Antibody Fv designs against a HicB-like antitoxin domain

This site asks one binder to satisfy two kinds of chemistry. An exposed strand offers backbone hydrogen-bonding groups, while the neighboring helix and its end mix hydrophobic patches with acidic side chains that are costly to bury without partners. The target is a bacterial HicB-like antitoxin domain-containing protein, and the binder is an antibody Fv. All structures and binding effects described here are computed, and none is measured.

Target sequence: MRTIVIVIERAGKNYSAYAPELPGCIATGSTAAEAEANMRKAVELHLEGMAEDGILTDKTSEVMIRRINVAAR

Starting design: VH: QVQLVQSGGEVKKPGASVKVSCKASGYSFISLIISWVRQAPGQGLEWMGWIDAYNGRTNYEQKFQGRVTMTTDTSTGTAYMELRSLTSDDTAVYYCARTGQFVISSNGRYSTFVWGQGTTVTVSS VL: DIQLTQSPDSLAVSLGERATINCKSSQSLYFSSYKVNRLAWYQQKPGQPPKLLIYWASTRDSGVPDRFSGSGSGTDFTLTISSLQAEDVAVYYCQQYTQNTETFGGGTKVDIK

In silico complex, binder last:
């Protein structure tokens, strides 16, 4: 099992998803939930593809997500 | 909607270096893997390598290993290709491209292919 | 490294007739994870960047006329122009695109006979 960070953002009328750890792994959806579901499929396929191409490593990602509160001007 | 816009043509002398830029623009975030492909006059397309913009990893075609450096500036969404020790054999149009980008969407599966407009590099004495 | 060999190097075809271009890969391009062949076809006219015609060996890109079709699997692939038009005079390239590398065929020049 692997933990992969994904980002979902509004893209016009749709939602777009990507993974900072997996460049080229992209999904879209008409809702954020749909984009997330499609992104799960995309990540699984992308990792299988990297294994098939012989470029998948066991190295664990060091990507971290934090929310911070800041003063805005 | 994604576009790749390259820097203008350059004329260089043998022994010099050239650095071509490729700026990505558009509404949606698209993969940060950028390939560089060149085409000498009257010749076919020649893949030079790619760069992963998030982590800076590169994969250079063997012919260019040691002479090429690919970099990115993620704050501007720009990829760069620098080719050193130029000779007349390096006269070509240089393209940046994102080819074969697999996408899963509500409407099914597809791949996207985006090419820059090309940058002509002329190497002459 | 995956090598792509296109044949023929050049081809002259009468208007309205069929043009056939072959691309052979040194290794299978079938990607079992996605169940597709990672082979694309491009058209290139003088002074222009390559224009995508076909991806996944047989899927036409949006806006590409129906007369262009791709077929084949594994190592042997074909681009067919069913009824050659004047605007189809160009050089055609096949491309493989794994997640690791990319390779182009040597090109096939198509002319009107």
């Amino acid at each position: 099992m692997r933990t992969i960070v994904i980002v979902i953002e509004r893209a016009g009328k749709n939602y777009s998803a990507y993974a900072p750890e997996l460049p080229g792994c992209i999904a879209t959806g008409s809702t954020a939930a749909e984009a997330e579901a499609n992104m799960r499929k995309a990540v699984e396929l992308h990792l299988e593809g990297m294994a098939e191409d012989g470029i998948l490593t066991d190295k664990t990602s060091e990507v971290m997500i934090r929310r911070i509160n800041v003063a805005a001007r | 909607q994604v576009q790749l816009v390259q820097s203008g043509g350059e004329v260089k002398k043998p022994g010099a270096s050239v650095k071509v830029s490729c700026k990505a623009s558009g509404y949606s975030f698209i993969s940060l893997i950028i390939s560089w492909v060149r085409q000498a006059p009257g010749q076919g397309l020649e893949w030079m390598g790619w760069i992963d913009a998030y982590n800076g990893r590169t994969n250079y075609e063997q012919k260019f290993q040691g002479r090429v450096t690919m970099t990115t500036d993620t704050s501007t969404g720009t990829a760069y290709m620098e080719l050193r020790s130029l000779t007349s054999d390096d006269t070509a149009v240089y393209y940046c491209a994102r080819t074969g980008q697999f996408v899963i969407s509500s409407n099914g599966r597809y791949s996207t292919f985006v090419w820059g407009q090309g940058t002509t590099v002329t190497v002459s004495s | 490294d995956i090598q792509l060999t296109q044949s023929p190097d050049s081809l002259a075809v009468s208007l309205g007739e069929r043009a056939t271009i072959n691309c052979k890969s040194s290794q299978s391009l079938y990607f079992s994870s996605y169940k597709v062949n990672r082979l694309a076809w491009y058209q290139q006219k003088p002074g222009q960047p390559p224009k995508l015609l076909i991806y996944w060996a047989s899927t036409r890109d949006s806006g590409v006329p129906d007369r262009f079709s791709g077929s084949g699997s594994g190592t042997d692939f074909t681009l067919t122009i069913s009824s050659l038009q004047a605007e189809d005079v160009a050089v055609y390239y096949c491309q493989q695109y794994t997640q690791n590398t990319e390779t182009f065929g040597g090109g096939t020049k198509v002319d009107i006979k």

Numbering is sequential along each chain and follows no antibody scheme. At the start, CDR-H3 runs along the target strand at I26 and T28, while CDR-L1 meets the helix around L45, E52 and D53. Each candidate modifies the running best, initially the starting design.

Candidate 1. The change is heavy-chain F to H at position 29, in CDR-H1, where F has no steady target contact. The predicted binding verdict is neutral, and the starting design stays. H29 only grazes target E9 and Y18, and heavy-chain Q101 loses its hydrogen bond to the target G24 backbone. This position seems too peripheral for a polar ring to add much.

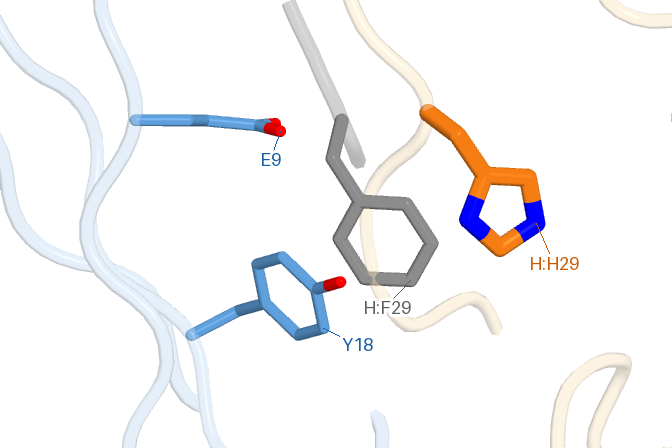
Heavy-chain F to H at position 29 near target E9 and Y18, with the old side chain gray, the new one orange and target residues blue. Throughout, dashed lines are the polar contacts of just the one model drawn; the discussion ignores those that don't recur across predictions.

Candidate 2. Heavy-chain F to S at position 29 comes with heavy-chain S to F at position 105, in CDR-H3. F29 has no steady contact, and S105 brushes target T28 and N38. The likely effect is that binding gets weaker, so neither is kept. The complex cannot be modelled confidently. Losing an aromatic ring could loosen CDR-H1, or adding one could crowd the strand, but the effects cannot be separated.

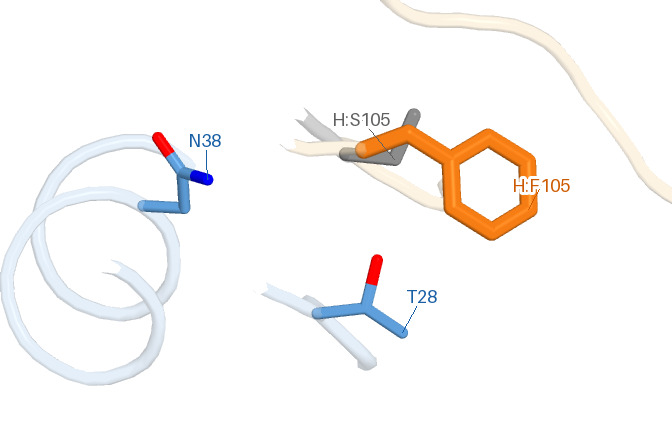
Heavy-chain S to F at position 105, with target T28 and N38.

Candidate 3. CDR-H3 takes heavy-chain I to W at position 104 and S to Q at position 106. I104 pairs its backbone with target I26 and T28 and rests against N38, K41 and A42; S106 hydrogen-bonds to target E34 and the S30 backbone. Predicted affinity holds steady, and the running best stands. W104 keeps those contacts and adds A27 and L45, while Q106 switches its bonds to N14 and T28. Gains and losses may cancel.

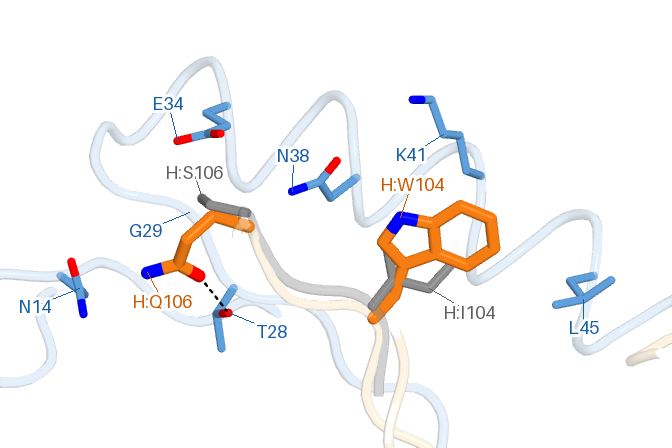
Heavy-chain I to W at position 104 and S to Q at position 106, with target N14, T28, G29, E34, N38, K41 and L45.

Candidate 4. The change is heavy-chain Q to N at position 101. Q lies against target G24 and I26 and hydrogen-bonds to the G24 backbone. The modelled interaction benefits, making this the running best. N101 keeps the packing without that bond. Instead, heavy-chain F102 pairs its backbone with G24, and heavy-chain S106 gains a bond to target N38, although contacts with P23 and M50 lapse. The shorter amide probably lets CDR-H3 settle against the strand.

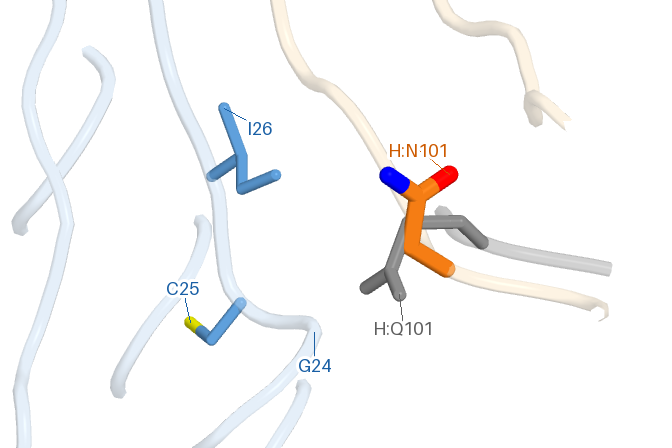
Heavy-chain Q to N at position 101, with target G24, C25 and I26.

Candidate 5. CDR-L1 takes light-chain Y to K at position 30 and S to L at position 32. Y30 skims target E52, while S32 hydrogen-bonds to it through backbone and side chain. Predicted binding is far worse than that of the running best, and both are dropped. No reliable pose emerges. Leucine cannot donate a side-chain bond to the carboxylate, and Y30 may support the loop, but neither explanation is tested alone.

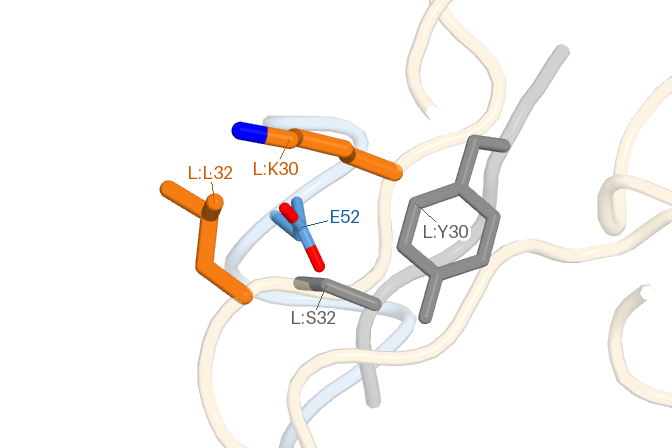
Light-chain Y to K at position 30 and S to L at position 32, with target E52.

Candidate 6. The change is heavy-chain S to N at position 105, where S lightly touches target T28 and N38. The computed verdict is unfavorable, so S stays. N105 makes the same faint contacts, which leaves the loss unexplained. A small residue may simply suit the loop's shape here.

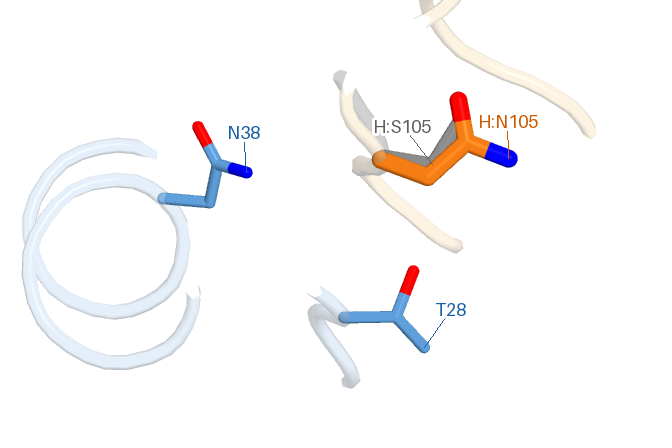
Heavy-chain S to N at position 105, with target T28 and N38.

Candidate 7. The change is light-chain S to D at position 33. S sits against target E48 and hydrogen-bonds to its backbone and to E52. Binding is expected to get much weaker, and the change is discarded. The model finds no dependable placement. Aspartate probably fails because it replaces a hydrogen-bond donor with a negative charge beside two glutamates.

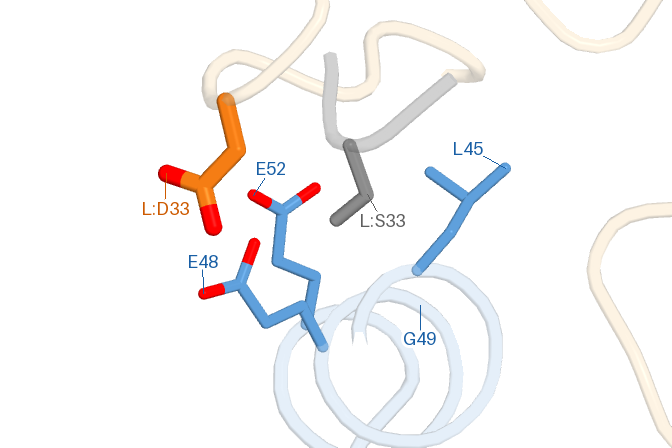
Light-chain S to D at position 33, with target L45, E48, G49 and E52.

Candidate 8. Heavy-chain N to T at position 101 comes with light-chain R to K at position 38, in CDR-L1. N101 lies against target G24 and I26, and R38 forms a salt bridge with target D53. Predicted affinity falls, and neither is kept. T101 retains the packing, but K38 has no steady contact, and the bond from heavy-chain S106 to target N38 disappears. The missing salt bridge is a plausible cause, though threonine may contribute.

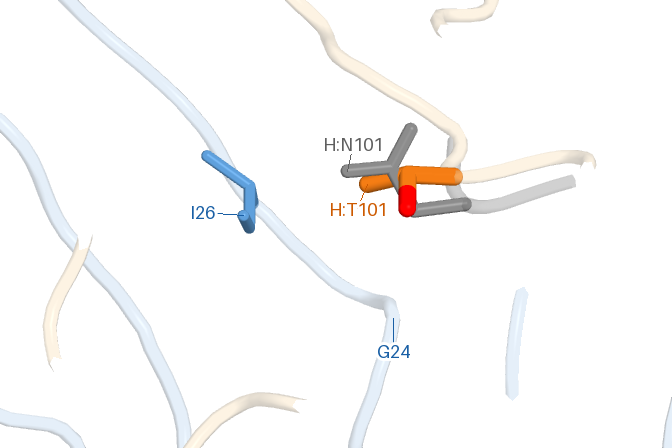
Heavy-chain N to T at position 101, with target G24 and I26.

Candidate 9. CDR-H3 takes heavy-chain F to L at position 102 and I to V at position 104. Their backbones pair with target G24, I26 and T28, and I104 also contacts N38, K41 and A42. The predicted interaction benefits, and both join the running best. The pairing survives, L102 packs against target L45, and V104 gives up K41, while light-chain Y34 loses target H46. Compact aliphatic residues may fit better between strand and helix, although neither change earns separate credit.

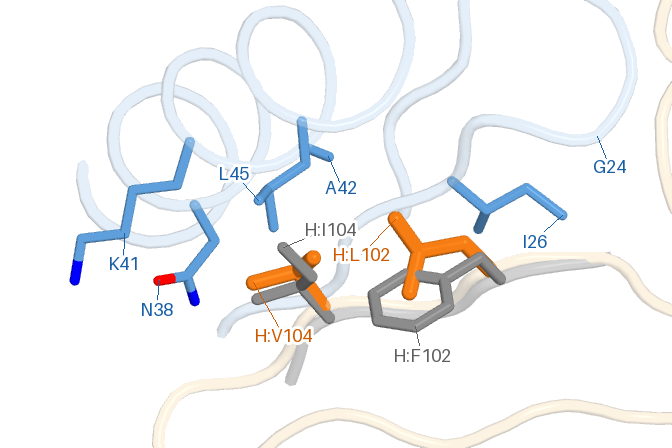
Heavy-chain F to L at position 102 and I to V at position 104, with target G24, I26, N38, K41, A42 and L45.

Candidate 10. Heavy-chain Y to L at position 27, in CDR-H1, comes with light-chain N to T at position 100, in CDR-L3. Y27 rests on target I26, and N100 has no steady contact at this stage. Modelled binding is better than that of the running best, so both carry forward. L27 only brushes target E9, S16 and I26, and T100 grazes I55. Such light contacts do not explain the gain.

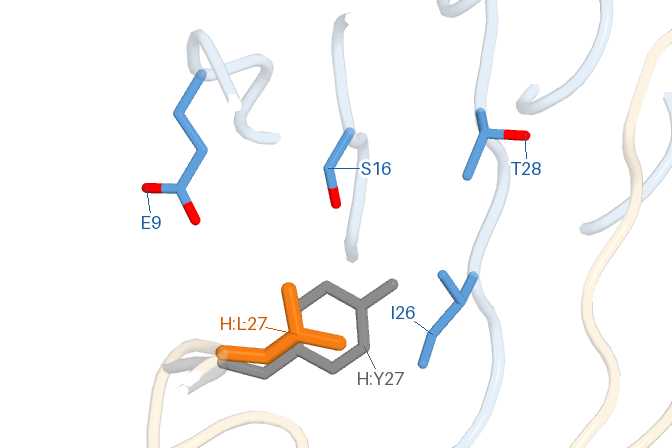
Heavy-chain Y to L at position 27, with target E9, S16, I26 and T28.

Candidate 11. Heavy-chain S to T at position 105 comes with light-chain Y to L at position 34. S105 skims target T28 and N38, and Y34 covers target L45. The predicted verdict is unfavorable, and both are dropped. The new residues keep those contacts, but light-chain F31 loses target D53. Enlarging position 105 may again be costly, or CDR-L1 may need the aromatic ring.

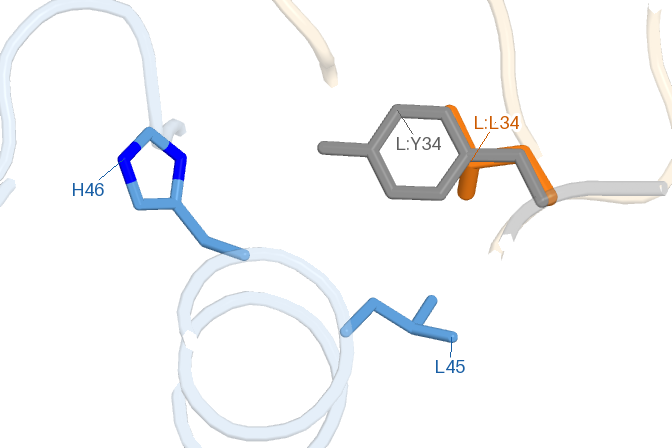
Light-chain Y to L at position 34, with target L45 and H46.

Candidate 12. The sole change is light-chain R to K at position 38, where R forms the salt bridge with target D53. The likely effect is that binding gets much weaker, so R stays. K38 hardly reaches D53, and light-chain S33 loses its bond to the target E48 backbone. Since charge is conserved, arginine's reach and broad guanidinium group appear to matter, which also fits candidate 8.

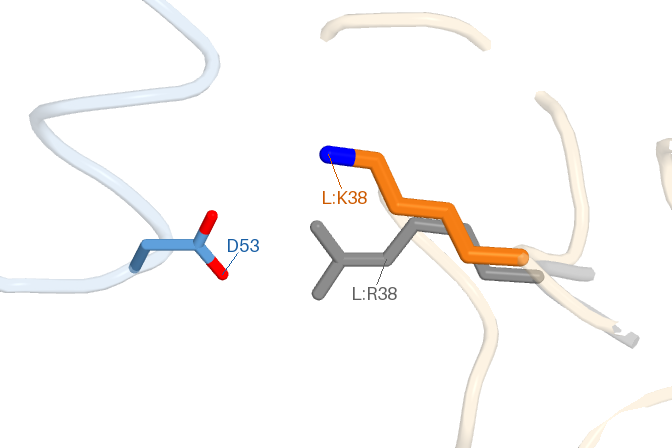
Light-chain R to K at position 38, with target D53.

Candidate 13. The change is heavy-chain N to Q at position 101, restoring the original residue where N now contacts target G24. Predicted affinity falls, and N remains. Q101 touches both G24 and I26, but light-chain S33 loses a bond to the target G49 backbone. As in candidate 4, the shorter amide seems to seat the binder better, even though the longer one touches more here.

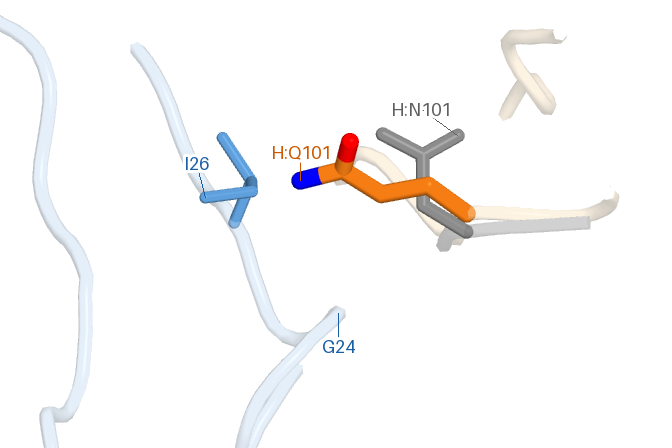
Heavy-chain N to Q at position 101, with target G24 and I26.

Candidate 14. Heavy-chain N to Q at position 101 comes with light-chain Q to R at position 99, in CDR-L3. N101 contacts target G24; Q99 hydrogen-bonds through its backbone to target D53 and rests on I55. The computed interaction suffers, and neither is kept. Q101 adds I26, while R99 keeps I55 and replaces the backbone bond with a salt bridge to D53. That bridge apparently cannot offset the cost of Q101.

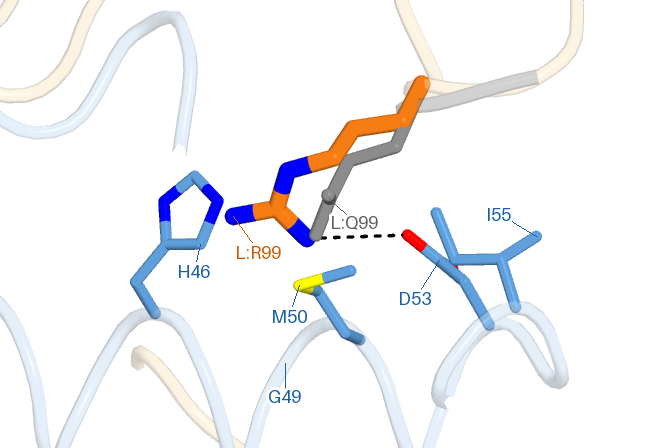
Light-chain Q to R at position 99, with target H46, G49, M50, D53 and I55.

Candidate 15. The changes are light-chain S to R at position 32 and Q to R at position 99. S32 hydrogen-bonds to target E52, and Q99 engages target D53 and I55. Predicted binding is on par with that of the running best, which stands. R32 keeps the backbone bond but only leans on E52 with its side chain, while R99 again bridges to D53. Extra positive charge may just repay the hydrogen bonds it displaces.

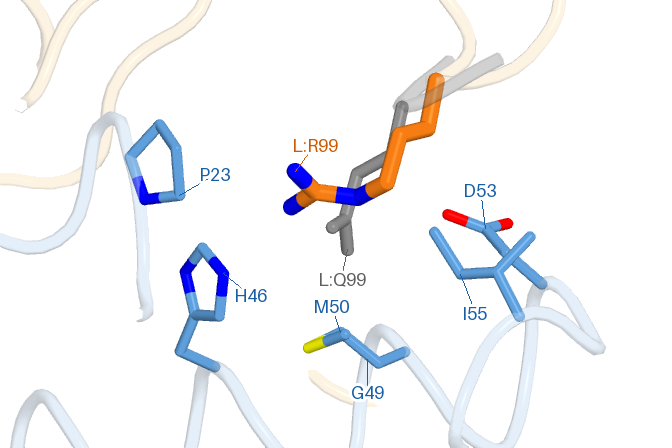
Light-chain Q to R at position 99, with target P23, H46, G49, M50, D53 and I55.

The best design overall is candidate 10, carrying heavy-chain L27, N101, L102 and V104 and light-chain T100. It is predicted to bind far better than the starting design, with moderate confidence in the modelled interface.

Final design: VH: QVQLVQSGGEVKKPGASVKVSCKASGLSFISLIISWVRQAPGQGLEWMGWIDAYNGRTNYEQKFQGRVTMTTDTSTGTAYMELRSLTSDDTAVYYCARTGNLVVSSNGRYSTFVWGQGTTVTVSS VL: DIQLTQSPDSLAVSLGERATINCKSSQSLYFSSYKVNRLAWYQQKPGQPPKLLIYWASTRDSGVPDRFSGSGSGTDFTLTISSLQAEDVAVYYCQQYTQTTETFGGGTKVDIK

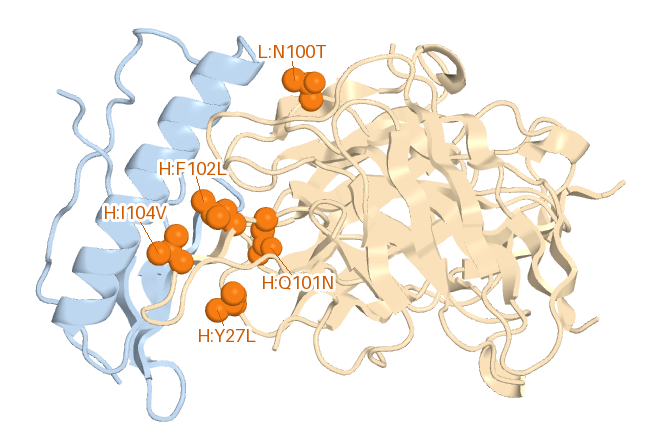
The final complex, with the target pale blue, the binder pale orange and side chains that differ from the start as orange spheres.

Along the target strand, the predictions favor CDR-H3 backbone pairing with G24, I26 and T28. Heavy-chain position 101 prefers N to Q, and L102 with V104 supplies compact packing against target L45 and A42. Heavy-chain S105 is best left small, and S106 provides a hydroxyl for target E34 and N38. Heavy-chain S28, I30, S31, I33 and Y54, never varied, cover the patch from target Y18 to G24.

At the acidic end of the helix, the predictions favor well-placed hydrogen-bond donors: light-chain S32 and S33 for target E52, and light-chain R38 for D53, flanked by aromatic F31 and Y34. Avoid an acid at light-chain position 33, lysine at 38, and K30 combined with L32. Added bulk or positive charge alone brings no predicted gain in the combinations tried.